# Fitting a minibinder to a Cache domain

How can a helical binder cover exposed leucines and methionine while satisfying the glutamines and acidic side chains between them? That is the problem at this helix-and-loop site on a Cache domain-containing protein from Rhodobacterales. Burying nonpolar surface is favorable, but polar groups stripped of water need new partners.

Target sequence: MRLATLGLLFLAGSGSLAHADEYHGALQNFLETNIRAWASNPVLVEAINEQNVRTADFDQAMIDQADLLWRAQVDIEGAENIEEVLINPAANFLREQVVASAGAITEVFIMDSHGMNVAASAVTSDYWQGDEAKFTQTYPMGPDAVHLGDVELDQSTQAVQSQVSIPMVDPDTSEVIGAMTVAIDLTYLAQ

Starting 94-residue minibinder: DNLTPEEKKAKLREVMKQMKVTLKKAKQLQEEAKGASKKLREKIKYLIELIEINLAHADGKLKNNEPFDLKYYQDNLDQFQKTYEKLKEMLAKQ

Computed backbone of the complex, before any changes:
Amino acid sequence: MRLATLGLLFLAGSGSLAHADEYHGALQNFLETNIRAWASNPVLVEAINEQNVRTADFDQAMIDQADLLWRAQVDIEGAENIEEVLINPAANFLREQVVASAGAITEVFIMDSHGMNVAASAVTSDYWQGDEAKFTQTYPMGPDAVHLGDVELDQSTQAVQSQVSIPMVDPDTSEVIGAMTVAIDLTYLAQ
Amino acid sequence: DNLTPEEKKAKLREVMKQMKVTLKKAKQLQEEAKGASKKLREKIKYLIELIEINLAHADGKLKNNEPFDLKYYQDNLDQFQKTYEKLKEMLAKQ
């Protein structure tokens, strides 16, 4: 039984993380041409609005508790809190977009107004994203915000990956209600 | 829910007693898991931290006479107990 988690020790020598700026134009274009068309789908907006009601009175301690519970339950079969994020109509819709992308999108999830997961195409390591750039550079920054993540090499697949994040806007109110993060295989985009 | 405020507080205190029982069990499991995989040891640590923070949060509601949602703590206790049993099962399989 081996769970080898090898921390990648970056040896000095590459000046930047694989020249991240070279890929950001492609990420922006992919967002505009392939993501925005479905990012406002009512099933996603409804899921976020419903969770925002349920969590309206959460303080930071309650958020931290939800995140700790998630981390304790990751990879435990039948964990109800995990299933609530992975098994719902919004999560099904997100998985359909992953499939339709033919490999360009590897993962996608949406977050509520606190930065807690609402629906995800696959399990994430954390439940709460509210202190990370994917959320802090989108949700509070207005409806047109975009966050383009660092470009990273996936050691297991040798794929070049990054994330793009945007605020989720309720089209009926024009209010930002949450955020979305999409993980993208940049090898796909480099053609 | 039609419980009086004092009935709600009494039920929260009972939930907290059960959380303390689960916390003691989780700390015992942590001692038993010192030779287990890093991932399992981390999950047990997260459960312990979770129960401790939840107990402090509940205690704060009682001490400050703040309104609270009893169901929130009851559901949390259920999850702590279920999570503990799953982690115990995982340790036994290692």

All structures and binding outcomes here are computed, with no experiment behind them. Each mutant alters the binder and is compared with the baseline, the best design so far.

## His57 to Val, Lys93 to Tyr

Binder His57, on helix 2, hydrogen-bonds to target Asp59 and touches Met62; binder Lys93, on helix 3, has no lasting contact. True or false: these mutations change binding very little?

Prediction: False; modelled binding deteriorates. Val57 only grazes target Gln65, which loses its packing against binder Asn54 and hydrogen bond to binder Tyr72. Tyr93 stays unengaged, so position 57 is the likelier cause.

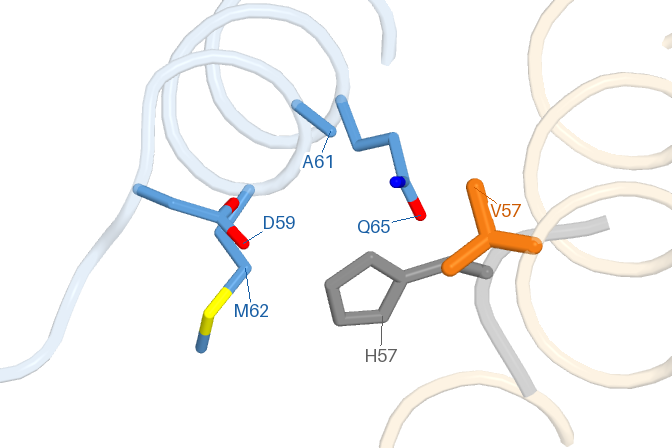
His57 to Val near target Asp59, Ala61, Met62 and Gln65, with the old side chain gray, the new orange and target residues blue. In every panel, a dashed line is a polar contact in that particular model; only those that persist from model to model count as bonds in the text.

## Tyr46 to Ala, Gln79 to Tyr

Tyr46, on helix 2, covers target Leu68, Arg71 and Ala72. Gln79, on helix 3, touches target Leu69 and hydrogen-bonds to Gln73, Glu80 and Asn81. What is the consequence of replacing both?

Prediction: Greatly reduced binding is expected. No reliable pose emerges. Lost aromatic cover, disrupted hydrogen bonds or both could be responsible.

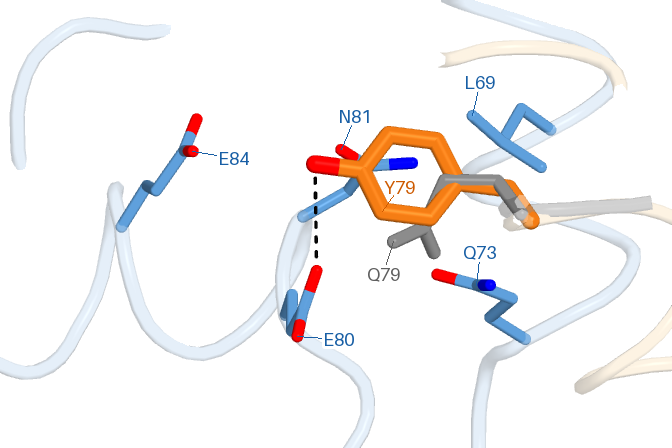
Gln79 to Tyr near target Leu69, Gln73, Glu80 and Asn81.

## Lys43 to Glu, Ile53 to Leu

On helix 2, Lys43 touches target Ala72 and hydrogen-bonds to the Val74 backbone, while binder Ile53 meets target Gln65. Which way does affinity shift?

Prediction: Downward; predicted affinity drops sharply. The binder's placement becomes uncertain. Glutamate may suit this acidic surface poorly, though leucine's different branching could also matter.

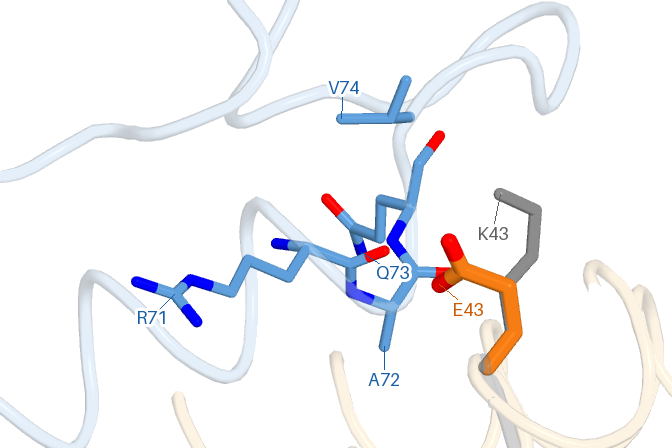
Lys43 to Glu, overlaid on the baseline pose, near target Ala72 and Val74.

## Lys43 to Arg, Lys82 to Val

Lys43 bonds to the target's Val74 backbone, and Lys82, on helix 3, forms a salt bridge with target Glu80. Would these mutations raise or lower binding?

Prediction: They are expected to lower it. Arg43 bonds to the target's Arg71 backbone, touches Ala72 and Val74, and pairs with Asp75. Binder Val82 disengages, Gln79 loses its bond to target Asn81, and binder Met90 leaves target Ile76. These losses apparently outweigh the new salt bridge.

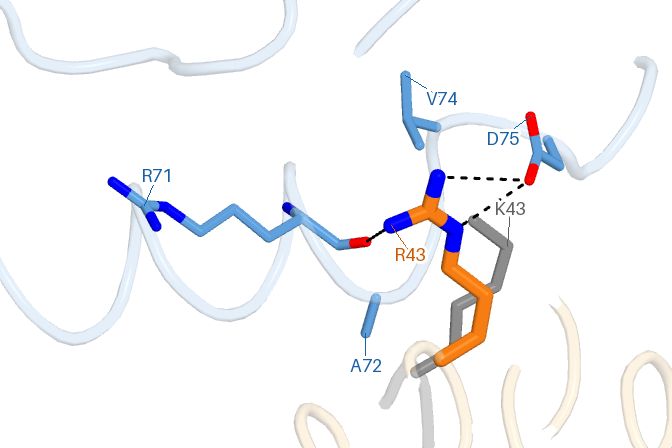
Lys43 to Arg near target Arg71, Ala72, Val74 and Asp75.

## Glu49 to Met, Asp78 to Arg

Glu49, on helix 2, rests against target Leu68; Asp78, on helix 3, lies near the like-charged target Glu80. Is this mutant a better or worse binder?

Prediction: A much worse one, as modelled. Although the mutations remove a possible repulsion, no dependable pose results, so contacts cannot explain the decline.

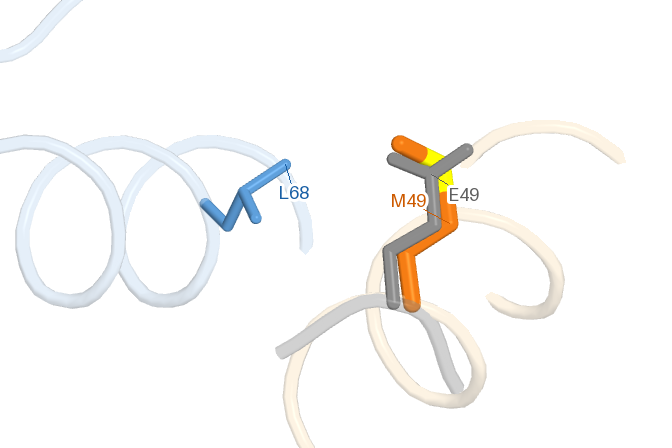
Glu49 to Met beside target Leu68.

## Ile53 to Tyr, Thr83 to Met

Ile53 touches target Gln65, and Thr83, on helix 3, hydrogen-bonds to target Gln73. Would enlarging both help or hurt?

Prediction: It is expected to hurt badly. Tyr53 reaches target Ala61 and bonds to Asp64; binder Met83 touches target Leu69 and Gln73 without threonine's hydrogen bond. Binder Gln79 loses its bonds to target Glu80 and Asn81, suggesting that added bulk unsettles the polar network.

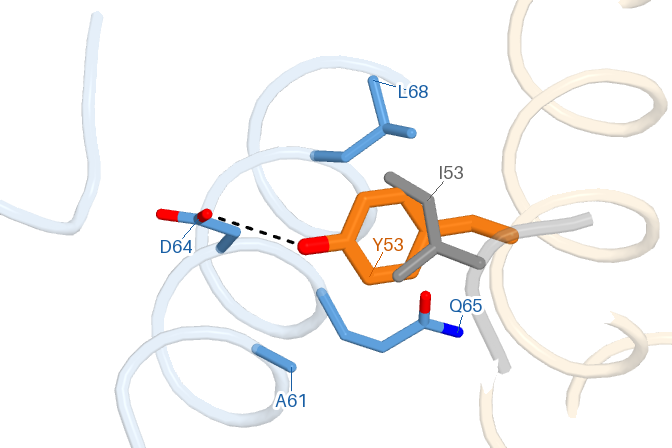
Ile53 to Tyr near target Ala61, Asp64 and Gln65.

## Asn54 to Ser, His57 to Tyr

Asn54, on helix 2, leans against and hydrogen-bonds to target Gln65; binder His57 engages target Asp59 and Met62. True or false: these mutations change binding very little?

Prediction: False; computed binding improves greatly, and both mutations enter the baseline. Ser54 keeps the hydrogen bond with less bulk. Tyr57 bonds to target Asp59 and lies across it, Ala61 and Met62. Reduced crowding or broader cover could explain the gain.

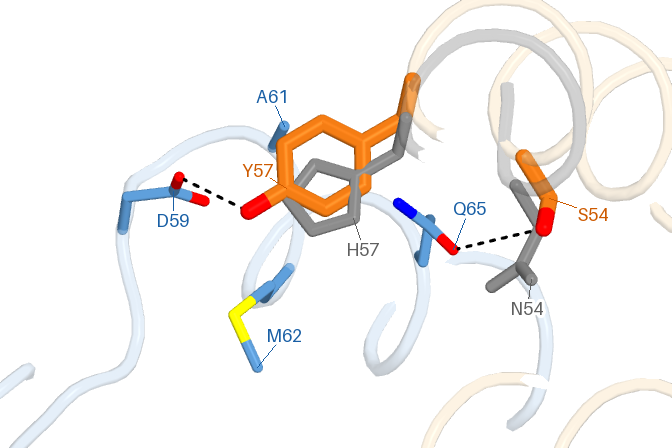
Asn54 to Ser and His57 to Tyr near target Asp59, Ala61, Met62 and Gln65.

## Leu47 to Ser, Ser54 to Gln

Leu47, on helix 2, only brushes target Ala72; binder Ser54 bonds to target Gln65. What happens to binding?

Prediction: Modelled binding is greatly reduced, with no trustworthy pose. Glutamine may be too long here, or Leu47 may support the binder's own fold.

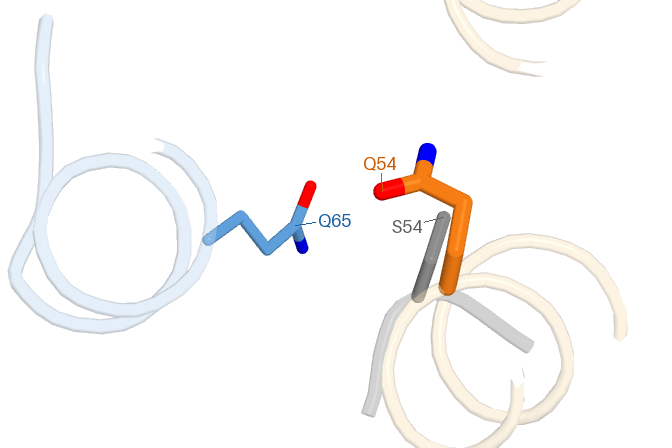
Ser54 to Gln beside target Gln65.

## Lys43 to Met, Leu50 to Met

Lys43 bonds to the target's Val74 backbone; Leu50, on helix 2, contacts target Gln65, Leu68 and Leu69. In which direction does affinity move?

Prediction: Downward; affinity is expected to drop. Met43 spreads along target Ala72 through Ile76 without the backbone bond, and binder Met50 loses target Leu69. Wider contact seemingly fails to repay these losses.

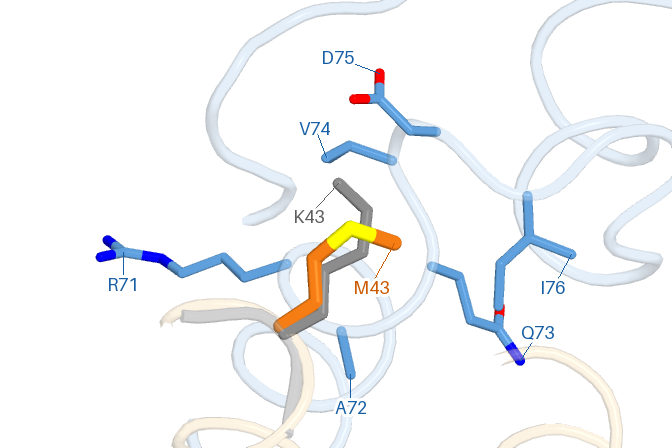
Lys43 to Met near target Arg71 through Ile76.

## Tyr46 to Met, Tyr72 to Ser

Tyr46 covers target Leu68, Arg71 and Ala72. Tyr72, on helix 3, touches target Met62 and bonds to Gln65. Would replacing both rings raise or lower binding?

Prediction: Computed binding is far lower. Met46 keeps the same partners, whereas Ser72 loses steady contact. This points toward position 72, although methionine may also substitute imperfectly for a ring.

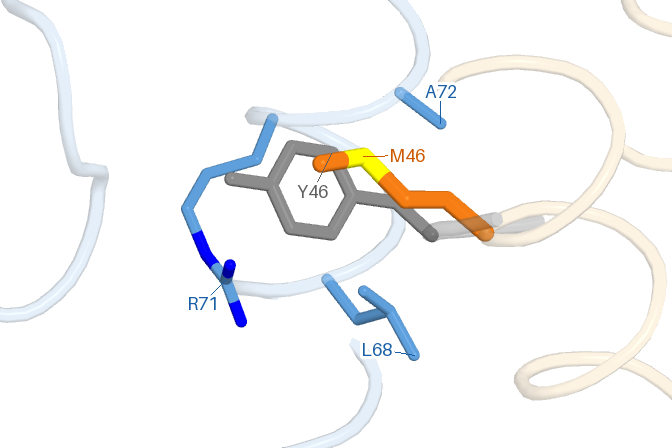
Tyr46 to Met near target Leu68, Arg71 and Ala72.

## Glu49 to Leu, Gln79 to Lys

Glu49 touches target Leu68; binder Gln79 bonds to target Gln73, Glu80 and Asn81. Do these mutations make a better or worse binder?

Prediction: A worse binder is expected. Leu49 retains its partner, while Lys79 touches target Leu69 and Asn81 without hydrogen bonds. Glutamine's ability to both donate and accept them is probably missed.

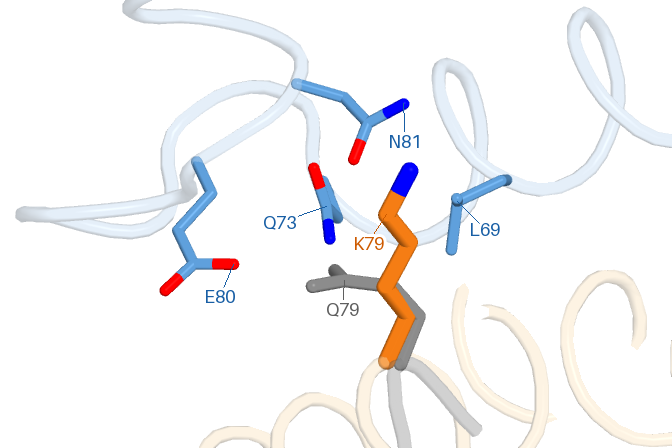
Gln79 to Lys near target Leu69, Gln73, Glu80 and Asn81.

## Tyr46 to Met, Thr83 to Glu

Tyr46 lies over target Leu68, Arg71 and Ala72; binder Thr83 bonds to target Gln73. Would these mutations help or hurt?

Prediction: They severely hurt the modelled interaction, leaving the pose unresolved. Since Met46 keeps its contacts in an earlier mutant, suspicion falls on Glu83, which adds negative charge facing an acidic site.

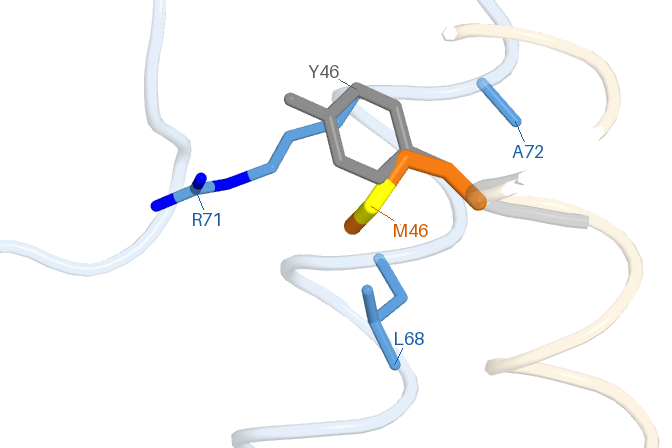
Tyr46 to Met, overlaid on the baseline pose, near target Leu68, Arg71 and Ala72.

## Leu50 to Ala, Tyr57 to His

Leu50 contacts target Gln65, Leu68 and Leu69; binder Tyr57 covers target Asp59, Ala61 and Met62. True or false: shrinking both changes binding very little?

Prediction: False; predicted binding improves, and this mutant becomes the baseline. Ala50 touches only target Leu69, and binder His57 resumes its original contacts. Binder Ile53 now reaches target Ala61 and Asp64, and binder Asn76 bonds to target Gln65, although binder Gln79 loses its bond to target Asn81. Alanine plausibly lets the helices settle closer.

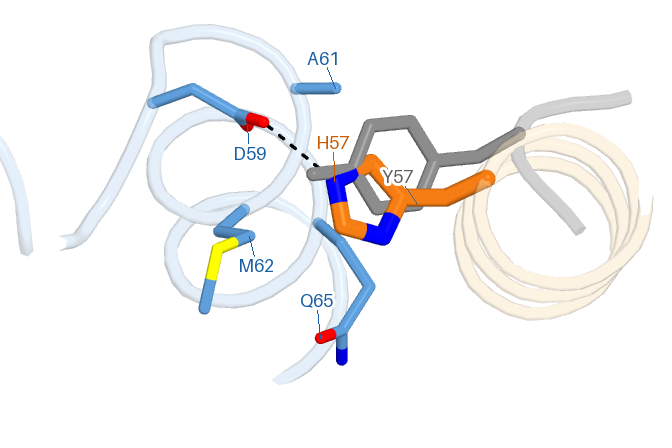
Tyr57 to His near target Asp59, Ala61 and Met62.

## Lys39 to Gln, Ala50 to Gly

Lys39, on helix 2, has no persistent contact; Ala50 touches target Leu69. What is the consequence for binding?

Prediction: Computed binding is essentially unaltered, and the baseline stays. Gln39 remains unengaged, and Gly50 skims target Gln65 and Leu68. Smallness at position 50 seems more important than alanine's own contact.

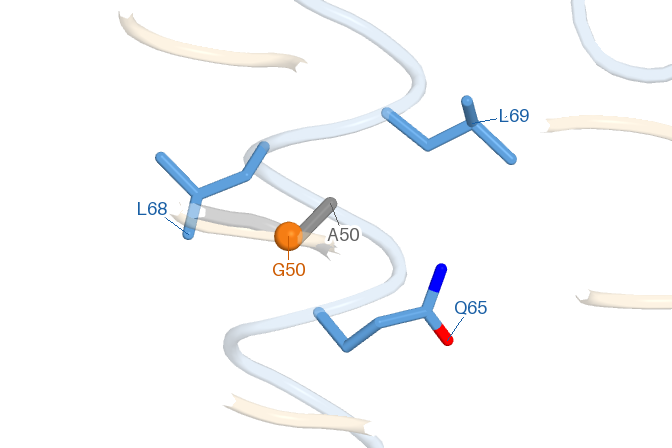
Ala50 to Gly near target Gln65, Leu68 and Leu69.

## Ala50 to Phe, Gln79 to Met

Both binder residues touch target Leu69, and Gln79 also bonds to target Gln73 and Glu80. Which way does affinity shift?

Prediction: Downward; modelled affinity falls steeply. Phe50 contacts target Gln65 and Leu69, but binder Ile53 loses target Ala61 and Asp64. Binder Met79 keeps only target Leu69. Renewed crowding and lost hydrogen bonds may both contribute.

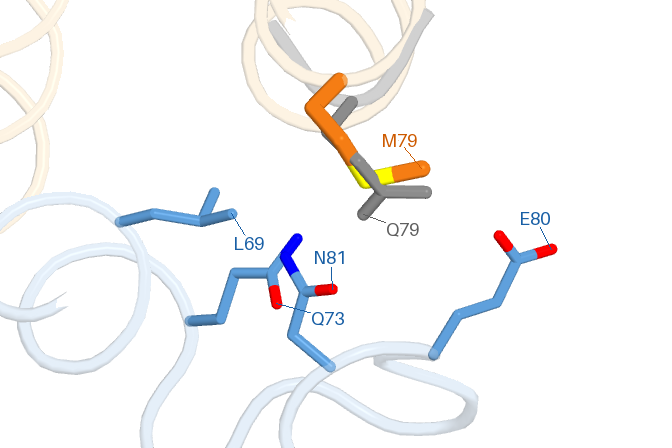
Gln79 to Met near target Leu69, Gln73, Glu80 and Asn81.

## What this target wants

The best design carries Leu50 to Ala and Asn54 to Ser. It is predicted to bind far better than the start, with a confidently modelled interface. Both designs have His57, so tyrosine there is not required for the gain.

Final sequence: DNLTPEEKKAKLREVMKQMKVTLKKAKQLQEEAKGASKKLREKIKYLIEAIEISLAHADGKLKNNEPFDLKYYQDNLDQFQKTYEKLKEMLAKQ

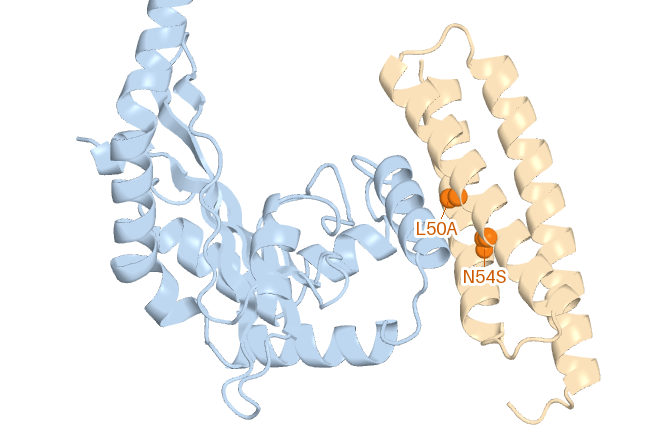
The final complex, with the target pale blue, the binder pale orange and the changed side chains, Ala50 and Ser54, as orange spheres.

The predictions favor small side chains at binder positions 50 and 54, opposite the target helix bearing Gln65 and Leu69. Around them on helix 2, they favor Lys43 donating to the target backbone, aromatic Tyr46, aliphatic Ile53, and a hydrogen-bonding ring at position 57 for target Asp59.

On helix 3, they favor Tyr72 and Asn76 as partners for target Gln65, neutral polar Gln79 and Thr83 for target Gln73, and positive Lys82 for target Glu80. Binder Phe80 covers target Gln65 and Leu69, while binder Lys86, Leu87 and Met90 gather around target Ile76.

Because the mutations come in pairs, these individual preferences remain inferences. Overall, the predictions argue against bulk at positions 50, 53 and 54, glutamate at 43 or 83, and trading hydrogen bonds for nonpolar contact.